# Side-chain swaps in a nanobody directed at a bacterial zinc-finger protein

## The starting interface

The target was a zinc-finger-containing protein from Pseudomonadota, or possibly one domain of it. All structures and binding effects described here came from computation rather than experiment.

Target: MPVPTACPYCEGPVALVNNREIYGREYGAWPYAYRCAPCDAMVGLHPATDLPLGTLANKQLRAARAVSKQLFHSVKDRFGFTRSQAYEWLALQMGIPKAECHFGWFDLERCAQAGAVCKEVRRG

Starting nanobody: EVQLVESGGGLVQAGGSLRLSCAASGSSVSSNVVGWYRQAPGKQRVVVASINPSGNTLYSNSVKGRFTISRDNAKNTVYLQMNSLKPEDTAVYYCWLLDDDGTSYWGQGTQVTVSS

Predicted starting complex, target first:
């Protein structure tokens, strides 16, 4: 993922911040985020790097990513997929390349699609 | 080389039954996730049913209660028993094997046509 230079919501500047500026104290071993404060848009970084974990996300998108990912992990755990198997399965269900199947990259539409396909299966 | 060969497709009236078979070679049905996808004309290939090495099964909501996946490890074969068939079950059915590295292998498909 490229380092963000402009907010996708307002086109304004994106700052690299310590997450204590967001939460009032540090969380995690690599406590940094890219943030657009007016939009409340943010994304964390891969540890020991300046590389973002995904695209910058406002509160709505972060919630959609979290909910759809929880549904996906439920399918993975209930069926006993490995991580690699679960992502191959999800990409197949969504009709997207496996290389694009990352919740940190999903927009609202892909989050909704991921949630829907996970709800359409059940353990036998 | 992993090969999957489906059989058992055909034309059947609504309410009828079919049993699909998938003979696997080059990999074991007992050690991998195996199952069935289907593709109706103009639509994406979607999961129907799968079974993992522990025997856990997964069904799409549209087929649960009507379809049963099973396997015979000695014959290295996966089955799909399809009961109470509906016209919306009309599709090409593909056998699918998913190894622990997340690589998919596919058969050529077998046509199932359910007439009203």
């Amino acid at each position: 993922m490229p380092v963000p230079t402009a907010c996708p919501y307002c086109e304004g500047p994106v700052a690299l911040v310590n997450n204590r500026e967001i939460y009032g104290r540090e969380y995690g071993a690599w406590p940094y985020a890219y943030r657009c404060a007016p939009c409340d848009a943010m994304v964390g970084l891969h540890p020991a790097t300046d590389l973002p974990l995904g695209t910058l996300a406002n509160k709505q998108l972060r919630a959609a990513r979290a909910v759809s990912k929880q549904l996906f992990h439920s399918v993975k755990d209930r069926f006993g997929f490995t991580r690699s198997q679960a992502y191959e399965w999800l990409a197949l269900q969504m009709g997207i390349p496996k290389a694009e199947c990352h919740f940190g990259w999903f927009d609202l539409e892909r989050c909704a699609q991921a949630g829907a396909v996970c709800k359409e299966v059940r353990r036998g | 080389e992993v090969q999957l060969v489906e059989s058992g497709g055909g034309l059947v009236q609504a309410g009828g039954s079919l049993r699909l078979s998938c003979a696997a070679s080059g990999s074991s049905v007992s050690s991998n996730v195996v199952g069935w996808y289907r593709q109706a004309p103009g639509k994406q290939r979607v999961v129907v049913a799968s079974i993992n090495p522990s025997g856990n099964t997964l069904y799409s909501n549209s087929v649960k209660g009507r379809f049963t996946i099973s396997r015979d490890n000695a014959k290295n074969t996966v089955y799909l028993q399809m009961n109470s068939l509906k016209p919306e079950d009309t599709a090409v059915y593909y056998c699918w094997l998913l190894d622990d590295d997340g690589t998919s292998y596919w058969g050529q498909g077998t046509q199932v046509t359910v007439s009203s």

Residues are numbered sequentially along each chain, not by an antibody scheme.

The 116-residue nanobody used both its loops and its framework. Val33 in CDR1 and several CDR2 residues gathered around target Phe79, while the stretch from Thr57 to Asn61 hydrogen-bonded along the target's C-terminal segment. Tyr37, Val47, Trp96 and Trp106 lay against a target helix at Leu92 and Gln93, and CDR3 reached target Gln85, Glu88 and Lys98. Each candidate carried swaps in the binder and was compared with the baseline, the best design up to that point.

## CDR2 and the Phe79 region

Binder Asn52 rested on target Phe79 and hydrogen-bonded to its backbone. After Asn52→Ala, predicted affinity was much higher, and this candidate became the baseline. Alanine kept the packing, while binder Asn56 now lay against Phe79 and took over the backbone bond, and binder Leu58 reached target Trp89. The smaller residue probably let its neighbors settle closer.

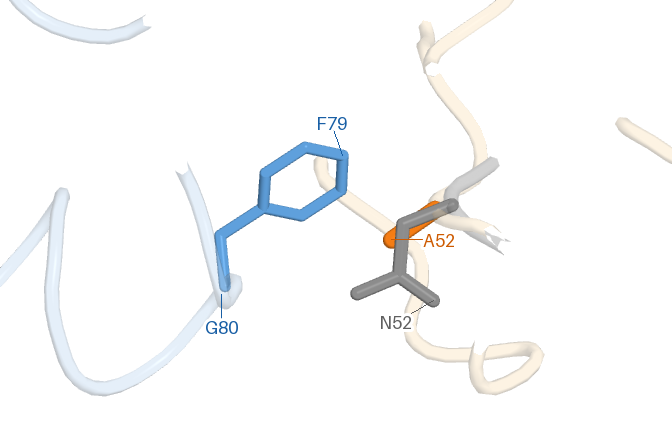
Asn52→Ala beside target Phe79 and Gly80, with the old side chain in gray, the new one in orange and target residues in blue. In every panel, a dashed line is a polar contact in that particular model; the discussion ignores those that don't recur across predictions.

Asn56 now bonded to target Arg123 and the backbone of Arg78 and Phe79, and the Asp100 backbone bonded to target Thr82. Binding was modelled for Asn56→Thr + Asp100→Thr, which hurt it severely. No reliable pose emerged. With alanine at 52, removing Asn56 may have left the Phe79 backbone without a partner, although the swaps were not separated.

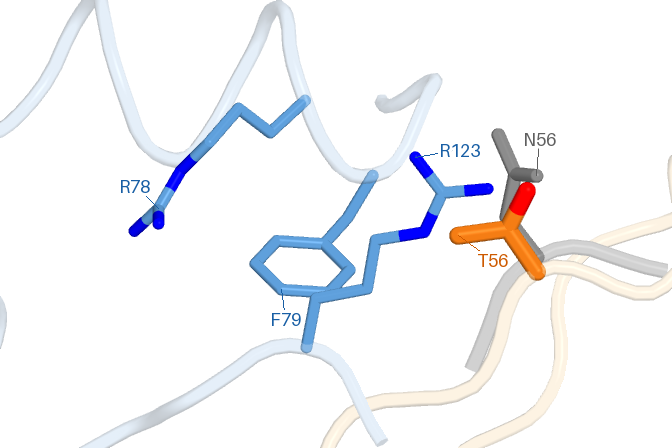
Asn56→Thr with target Arg78, Phe79 and Arg123.

Thr57→Asn + Asp100→Thr changed two residues that bonded through their backbones, to target Gly124 and Thr82 respectively. The candidate was likely a far poorer binder than the baseline, and its placement was uncertain. Backbone bonds can in principle survive a swap, so the contacts offered no clear explanation.

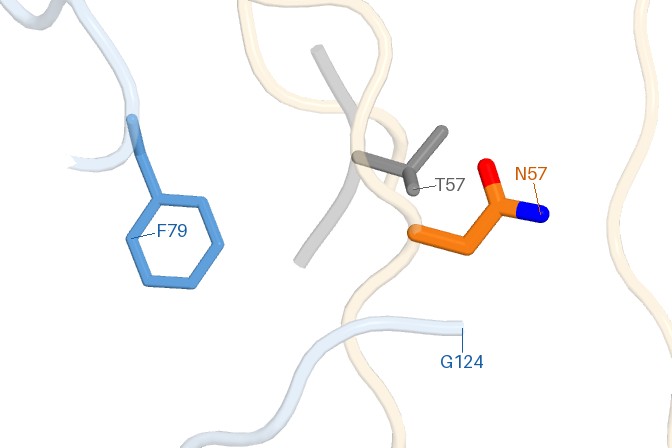
Thr57→Asn near target Phe79 and Gly124.

## CDR3 near Lys98

Asp101 only grazed target Ser84 and Lys98, while the Gly102 backbone bonded to that lysine. Asp101→Tyr + Gly102→Asp was expected to lower affinity sharply. The complex could not be modelled with confidence. Glycine fits tight spaces and unusual backbone angles, so its loss was one plausible cause, and the bulky tyrosine another.

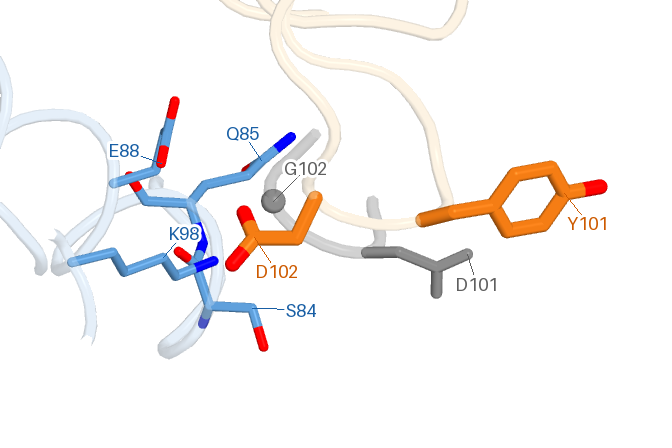
Asp101→Tyr + Gly102→Asp overlaid on the baseline pose, with target Ser84, Gln85, Glu88 and Lys98.

## CDR2 positions 56 and 58

The next candidate changed only Asn56, the partner of target Arg78, Phe79 and Arg123. After Asn56→Tyr, predicted affinity was far lower, with no dependable binding geometry. A large ring probably could neither fit this site nor reproduce the amide's short-range bonds to the target backbone.

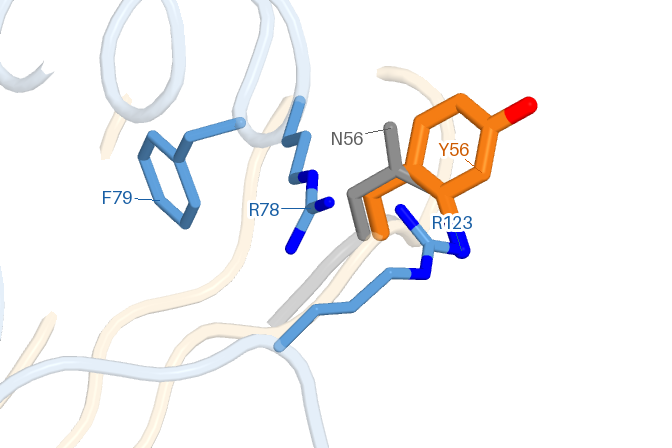
Asn56→Tyr among target Arg78, Phe79 and Arg123.

Leu58 packed against target Phe79, Trp89, Val121 and Arg122. Modelling of Leu58→Thr indicated that it hurt binding badly, and no convincing pose was found. Threonine is shorter, more polar and branched near the backbone, so it probably could not fill this largely hydrophobic patch.

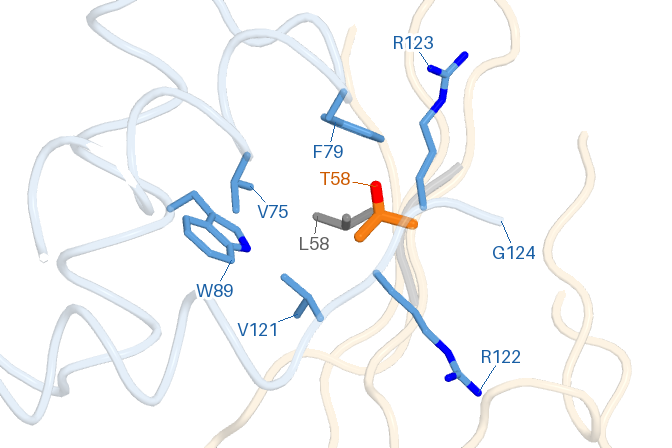
Leu58→Thr overlaid on the baseline pose, with target Phe79, Trp89, Val121 and Arg122.

## The CDR3 loop and its base

Gly102→Trp put the largest side chain on the residue whose backbone bonded to target Lys98. The result was likely a much weaker binder, and it could not be placed reliably. This single swap showed that position 102 was sensitive in its own right, presumably through crowding or a changed loop shape.

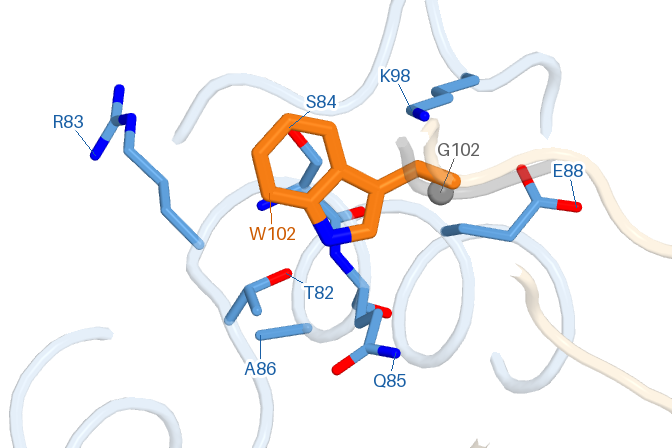
Gly102→Trp overlaid on the baseline pose, near target Ser84, Gln85, Glu88 and Lys98.

Asp99 and Asp100 used their backbones to bond to target Gln85 and Thr82. Asp99→Thr + Asp100→Thr was expected to raise affinity, and both swaps joined Ala52 in the baseline. The same bonds persisted, so the contacts did not explain the gain. Removing negative charge from a loop near target Glu88 may have helped. Thr100, present in two earlier losses, was evidently acceptable in this combination.

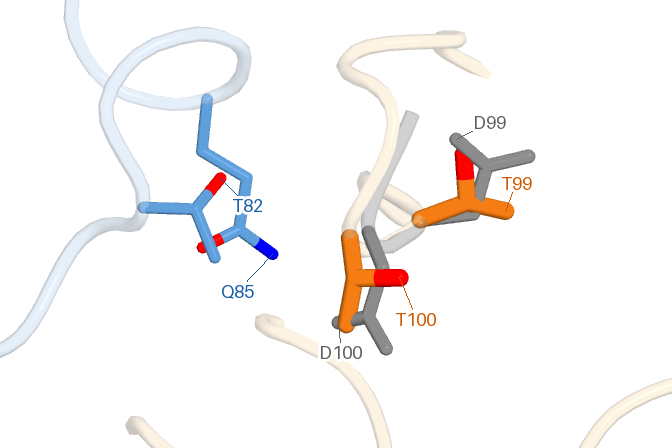
Asp99→Thr + Asp100→Thr beside target Thr82 and Gln85.

The Thr100 backbone held target Thr82, and Ser104 hydrogen-bonded to target Glu88. After Thr100→Val + Ser104→Ala, computed affinity was far lower. Valine kept the backbone bond and added packing on Thr82, but alanine hardly reached Glu88. Binder Leu98 also lost target Phe81, and Gly102 lost its bond to target Lys98. The serine hydroxyl may have anchored the loop, though valine could have contributed to the decline.

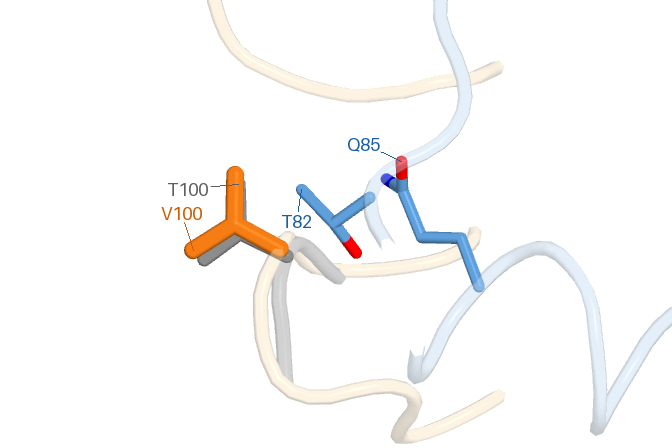
Thr100→Val with target Thr82 and Gln85.

Trp96 lay against target Leu92, and the Thr99 backbone bonded to target Gln85. Binding was computed for Trp96→Thr + Thr99→His, which weakened it greatly. Histidine preserved the backbone bond, but Thr96 made no lasting contact. Binder Leu98 came away from target Phe81 and Glu88, and Asn56 from Phe79. Small gains, including an Asn56 bond to target Arg123, did not compensate. Loss of the large ring was a plausible cause, but was not isolated.

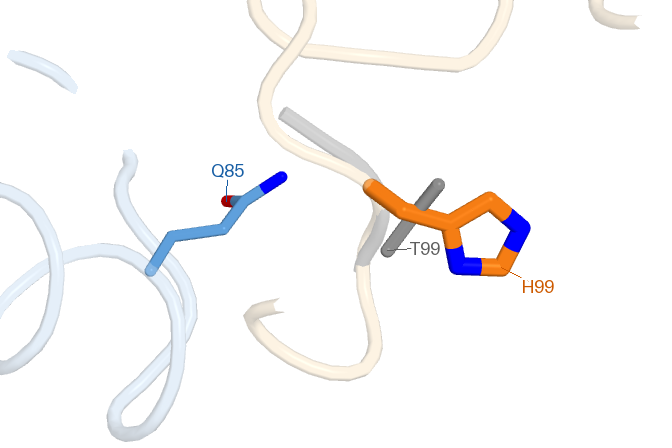
Thr99→His next to target Gln85.

## Contacts with Gly124 and the Phe79–Thr82 segment

Thr57, whose backbone paired with target Gly124, was then changed alone. The Thr57→Asn candidate was likely a far poorer binder than the baseline and had no well-defined pose. Asparagine could therefore have accounted for the earlier loss with Asp100→Thr, although the contacts did not reveal why it suited this position so poorly.

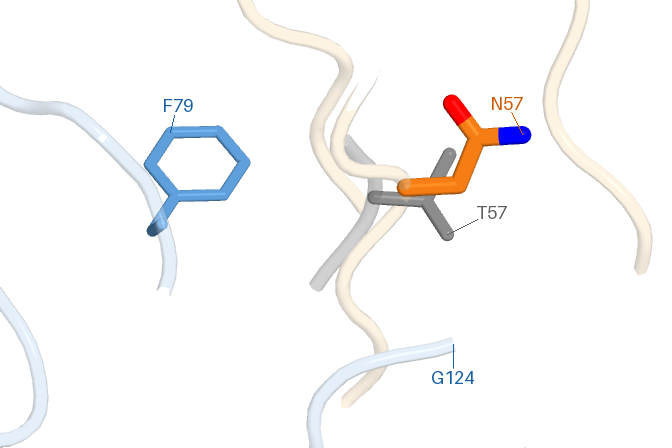
Thr57→Asn overlaid on the baseline pose, near target Phe79 and Gly124.

Val33 packed on target Phe79 and Phe81, and the Thr100 backbone bonded to target Thr82. Val33→Leu + Thr100→Asp was expected to reduce affinity steeply, and no trustworthy complex was obtained. Because Asp100 had been compatible with a defined pose earlier, crowding of the phenylalanines by the longer leucine seemed the likelier cause.

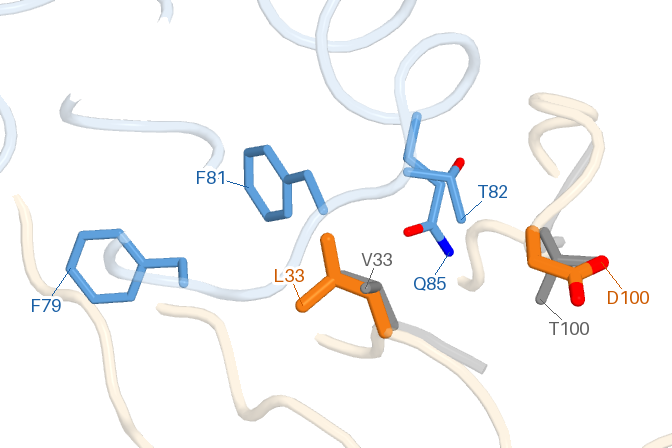
Val33→Leu + Thr100→Asp with target Phe79, Phe81, Thr82 and Gln85.

Ala52 and Asn56 both touched target Phe79, and in this baseline Asn56 also bonded to the backbone of target Arg78. After Ala52→Asn + Asn56→Thr, predicted affinity was higher, and this candidate became the baseline, retaining Thr99 and Thr100. The restored Asn52 bonded to the Phe79 backbone while Thr56 packed on that residue. Binder Leu58 gained target Phe81, although Val33 lost Phe79 and Leu98 lost Phe81. Positions 52 and 56 appeared to be coupled, with threonine suiting 56 once 52 supplied the amide.

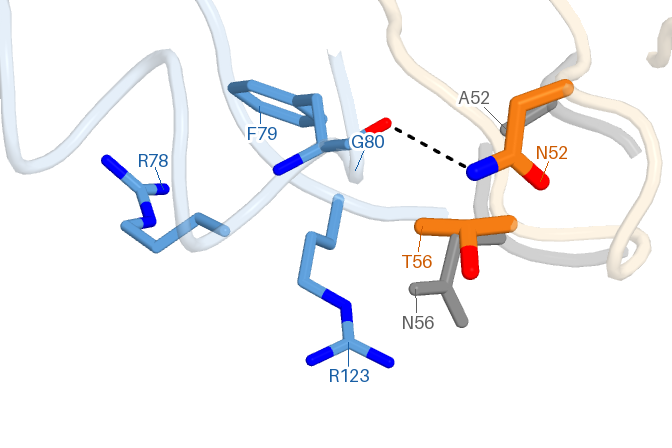
Ala52→Asn + Asn56→Thr around target Arg78, Phe79, Gly80 and Arg123.

## CDR3 backbone contacts and position 52

The backbones of Thr100 and Gly102 bonded to target Thr82 and Lys98. Binding was modelled for Thr100→Ser + Gly102→Gln, which hurt it severely and left the pose unresolved. Serine was the more conservative change, and the result fitted a need for glycine at 102 without proving it.

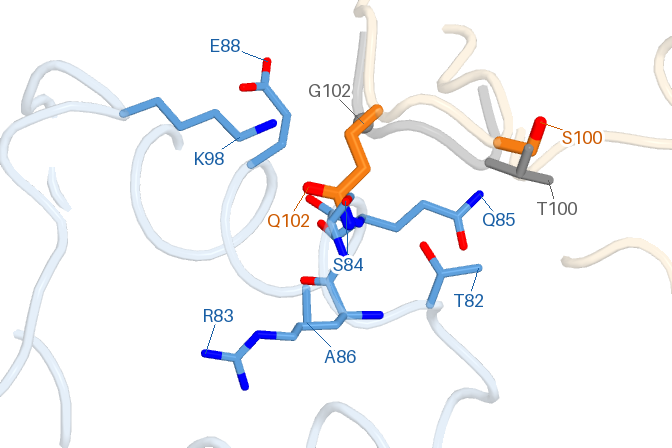
Thr100→Ser + Gly102→Gln overlaid on the baseline pose, near target Thr82, Gln85, Glu88 and Lys98.

Asn52 bonded to the backbone of target Phe79, and Thr99 to target Gln85. Asn52→Ala + Thr99→Ser gave what was likely a much weaker binder, with no reliable placement. Alanine had helped when Asn56 was available, but here neither position offered an amide. This echoed the earlier loss with Ala52 and Thr56 together, though both candidates also carried a CDR3 swap.

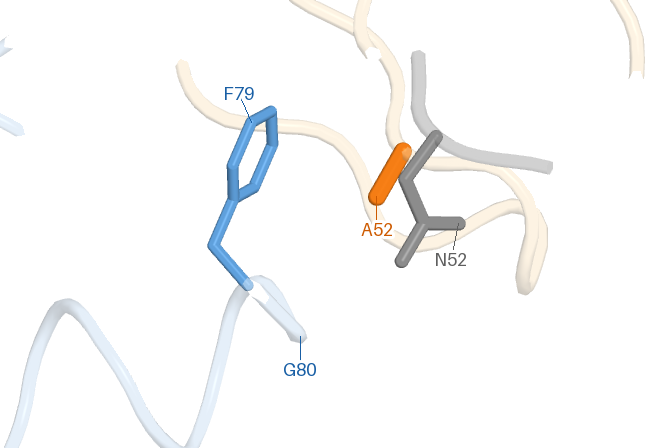
Asn52→Ala beside target Phe79 and Gly80.

## The Leu92 helix

Trp96 still packed on target Leu92. Trp96→Met was expected to lower affinity. Methionine made no persistent contact, and bonds were lost from binder Tyr37, Gln44 and Thr57 to target Gln93, Leu92 and Gly124, respectively. New contacts from Val47, Thr56 and Thr100 did not make up the difference. The broad, rigid tryptophan ring probably seated the framework on the helix in a way that a flexible chain could not.

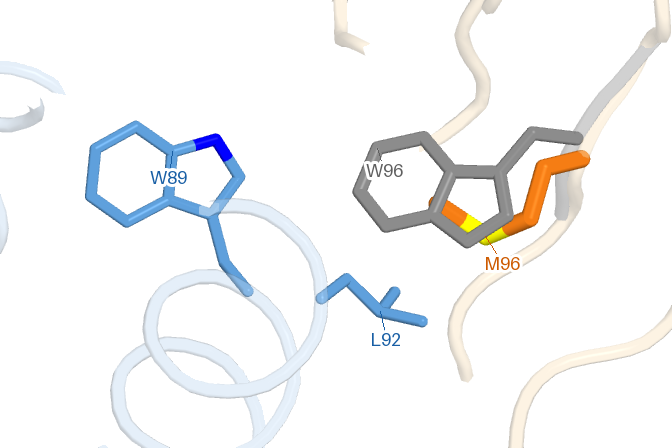
Trp96→Met with target Trp89 and Leu92.

## The C-terminal strand and neighboring contacts

Thr57 bonded to target Gly124 through both backbone and side chain, while Tyr59 packed on Gly124 and paired with the backbone of target Arg122. After Thr57→Leu + Tyr59→Phe, predicted affinity was about the same, and the baseline was kept. Phenylalanine preserved the tyrosine's contacts, suggesting that the hydroxyl was dispensable. Leucine lost the bonds and only brushed the target, so their loss alone was unlikely to explain the earlier result with asparagine.

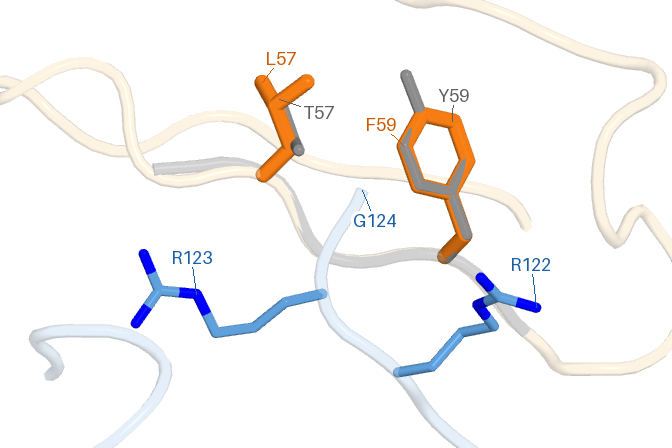
Thr57→Leu + Tyr59→Phe along target Arg122, Arg123 and Gly124.

Gly102 and Ser104 linked CDR3 to target Lys98 and Glu88. In the computed comparison, Gly102→Phe + Ser104→Ala hurt binding greatly, and no credible pose remained. Either swap could have been responsible, since one added bulk at the glycine and the other removed the hydroxyl facing the glutamate.

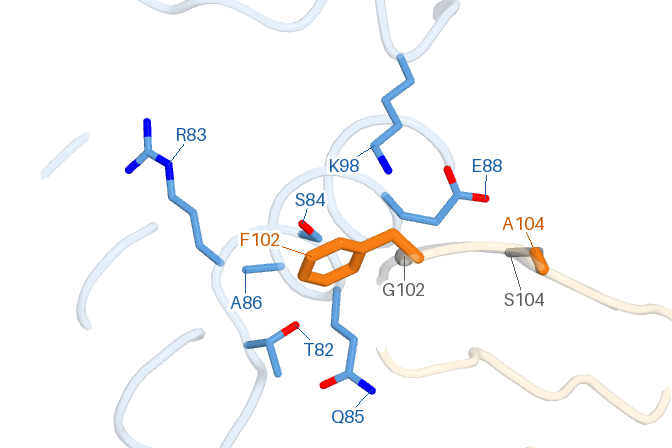
Gly102→Phe + Ser104→Ala overlaid on the baseline pose, near target Ser84, Gln85, Glu88 and Lys98.

Leu58 packed on target Phe79, Phe81 and Val121, while Leu98 lay against target Gln85 and Glu88 and bonded to Gln85 through its backbone. Leu58→Ile + Leu98→Phe produced what was likely a far poorer binder, whose position on the target was uncertain. Both swaps kept hydrophobic character, so shape probably mattered, through earlier branching at 58, greater bulk at 98, or both.

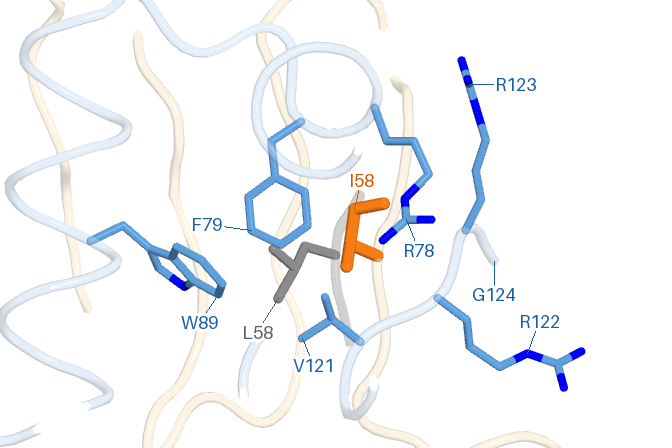
Leu58→Ile near target Phe79, Trp89, Val121 and Arg122.

## The final design and the target's preferences

The best design overall differed from the start by Asn56→Thr + Asp99→Thr + Asp100→Thr, with position 52 back at asparagine. It had a confidently modelled interface and was predicted to bind far better than the starting nanobody.

Final nanobody: EVQLVESGGGLVQAGGSLRLSCAASGSSVSSNVVGWYRQAPGKQRVVVASINPSGTTLYSNSVKGRFTISRDNAKNTVYLQMNSLKPEDTAVYYCWLLTTDGTSYWGQGTQVTVSS

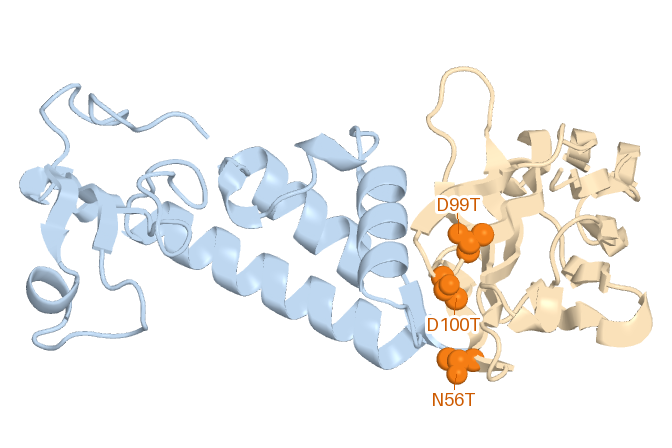
The final complex, with the target in pale blue, the binder in pale orange and side chains that differ from the start as orange spheres.

Around target Phe79, Phe81 and Val121, the predictions favored closely fitting hydrophobic residues, namely leucine at binder position 58 and probably valine at 33. They also favored keeping an asparagine at either 52 or 56, within reach of the target backbone, with Asn52 and Thr56 the best pairing. Along the C-terminal strand, binder Tyr59 and Asn61 provided backbone pairing, and phenylalanine at 59 was tolerated together with leucine at 57.

On the helical face, the predictions favored tryptophan at 96 against target Leu92, flanked by the unaltered framework residues Tyr37, Gln44, Val47 and Trp106. In CDR3 they favored neutral threonines at 99 and 100 as a pair, and glycine at 102. Leu98 and the Ser104 hydroxyl facing target Glu88 also appeared worth keeping, though neither was changed alone.

The clearest swaps to avoid were tyrosine at 56, asparagine at 57, threonine at 58, methionine at 96 and tryptophan at 102. Evidence from combined swaps also argued against any other side chain tried at 102, and against pairing Ala52 with Thr56.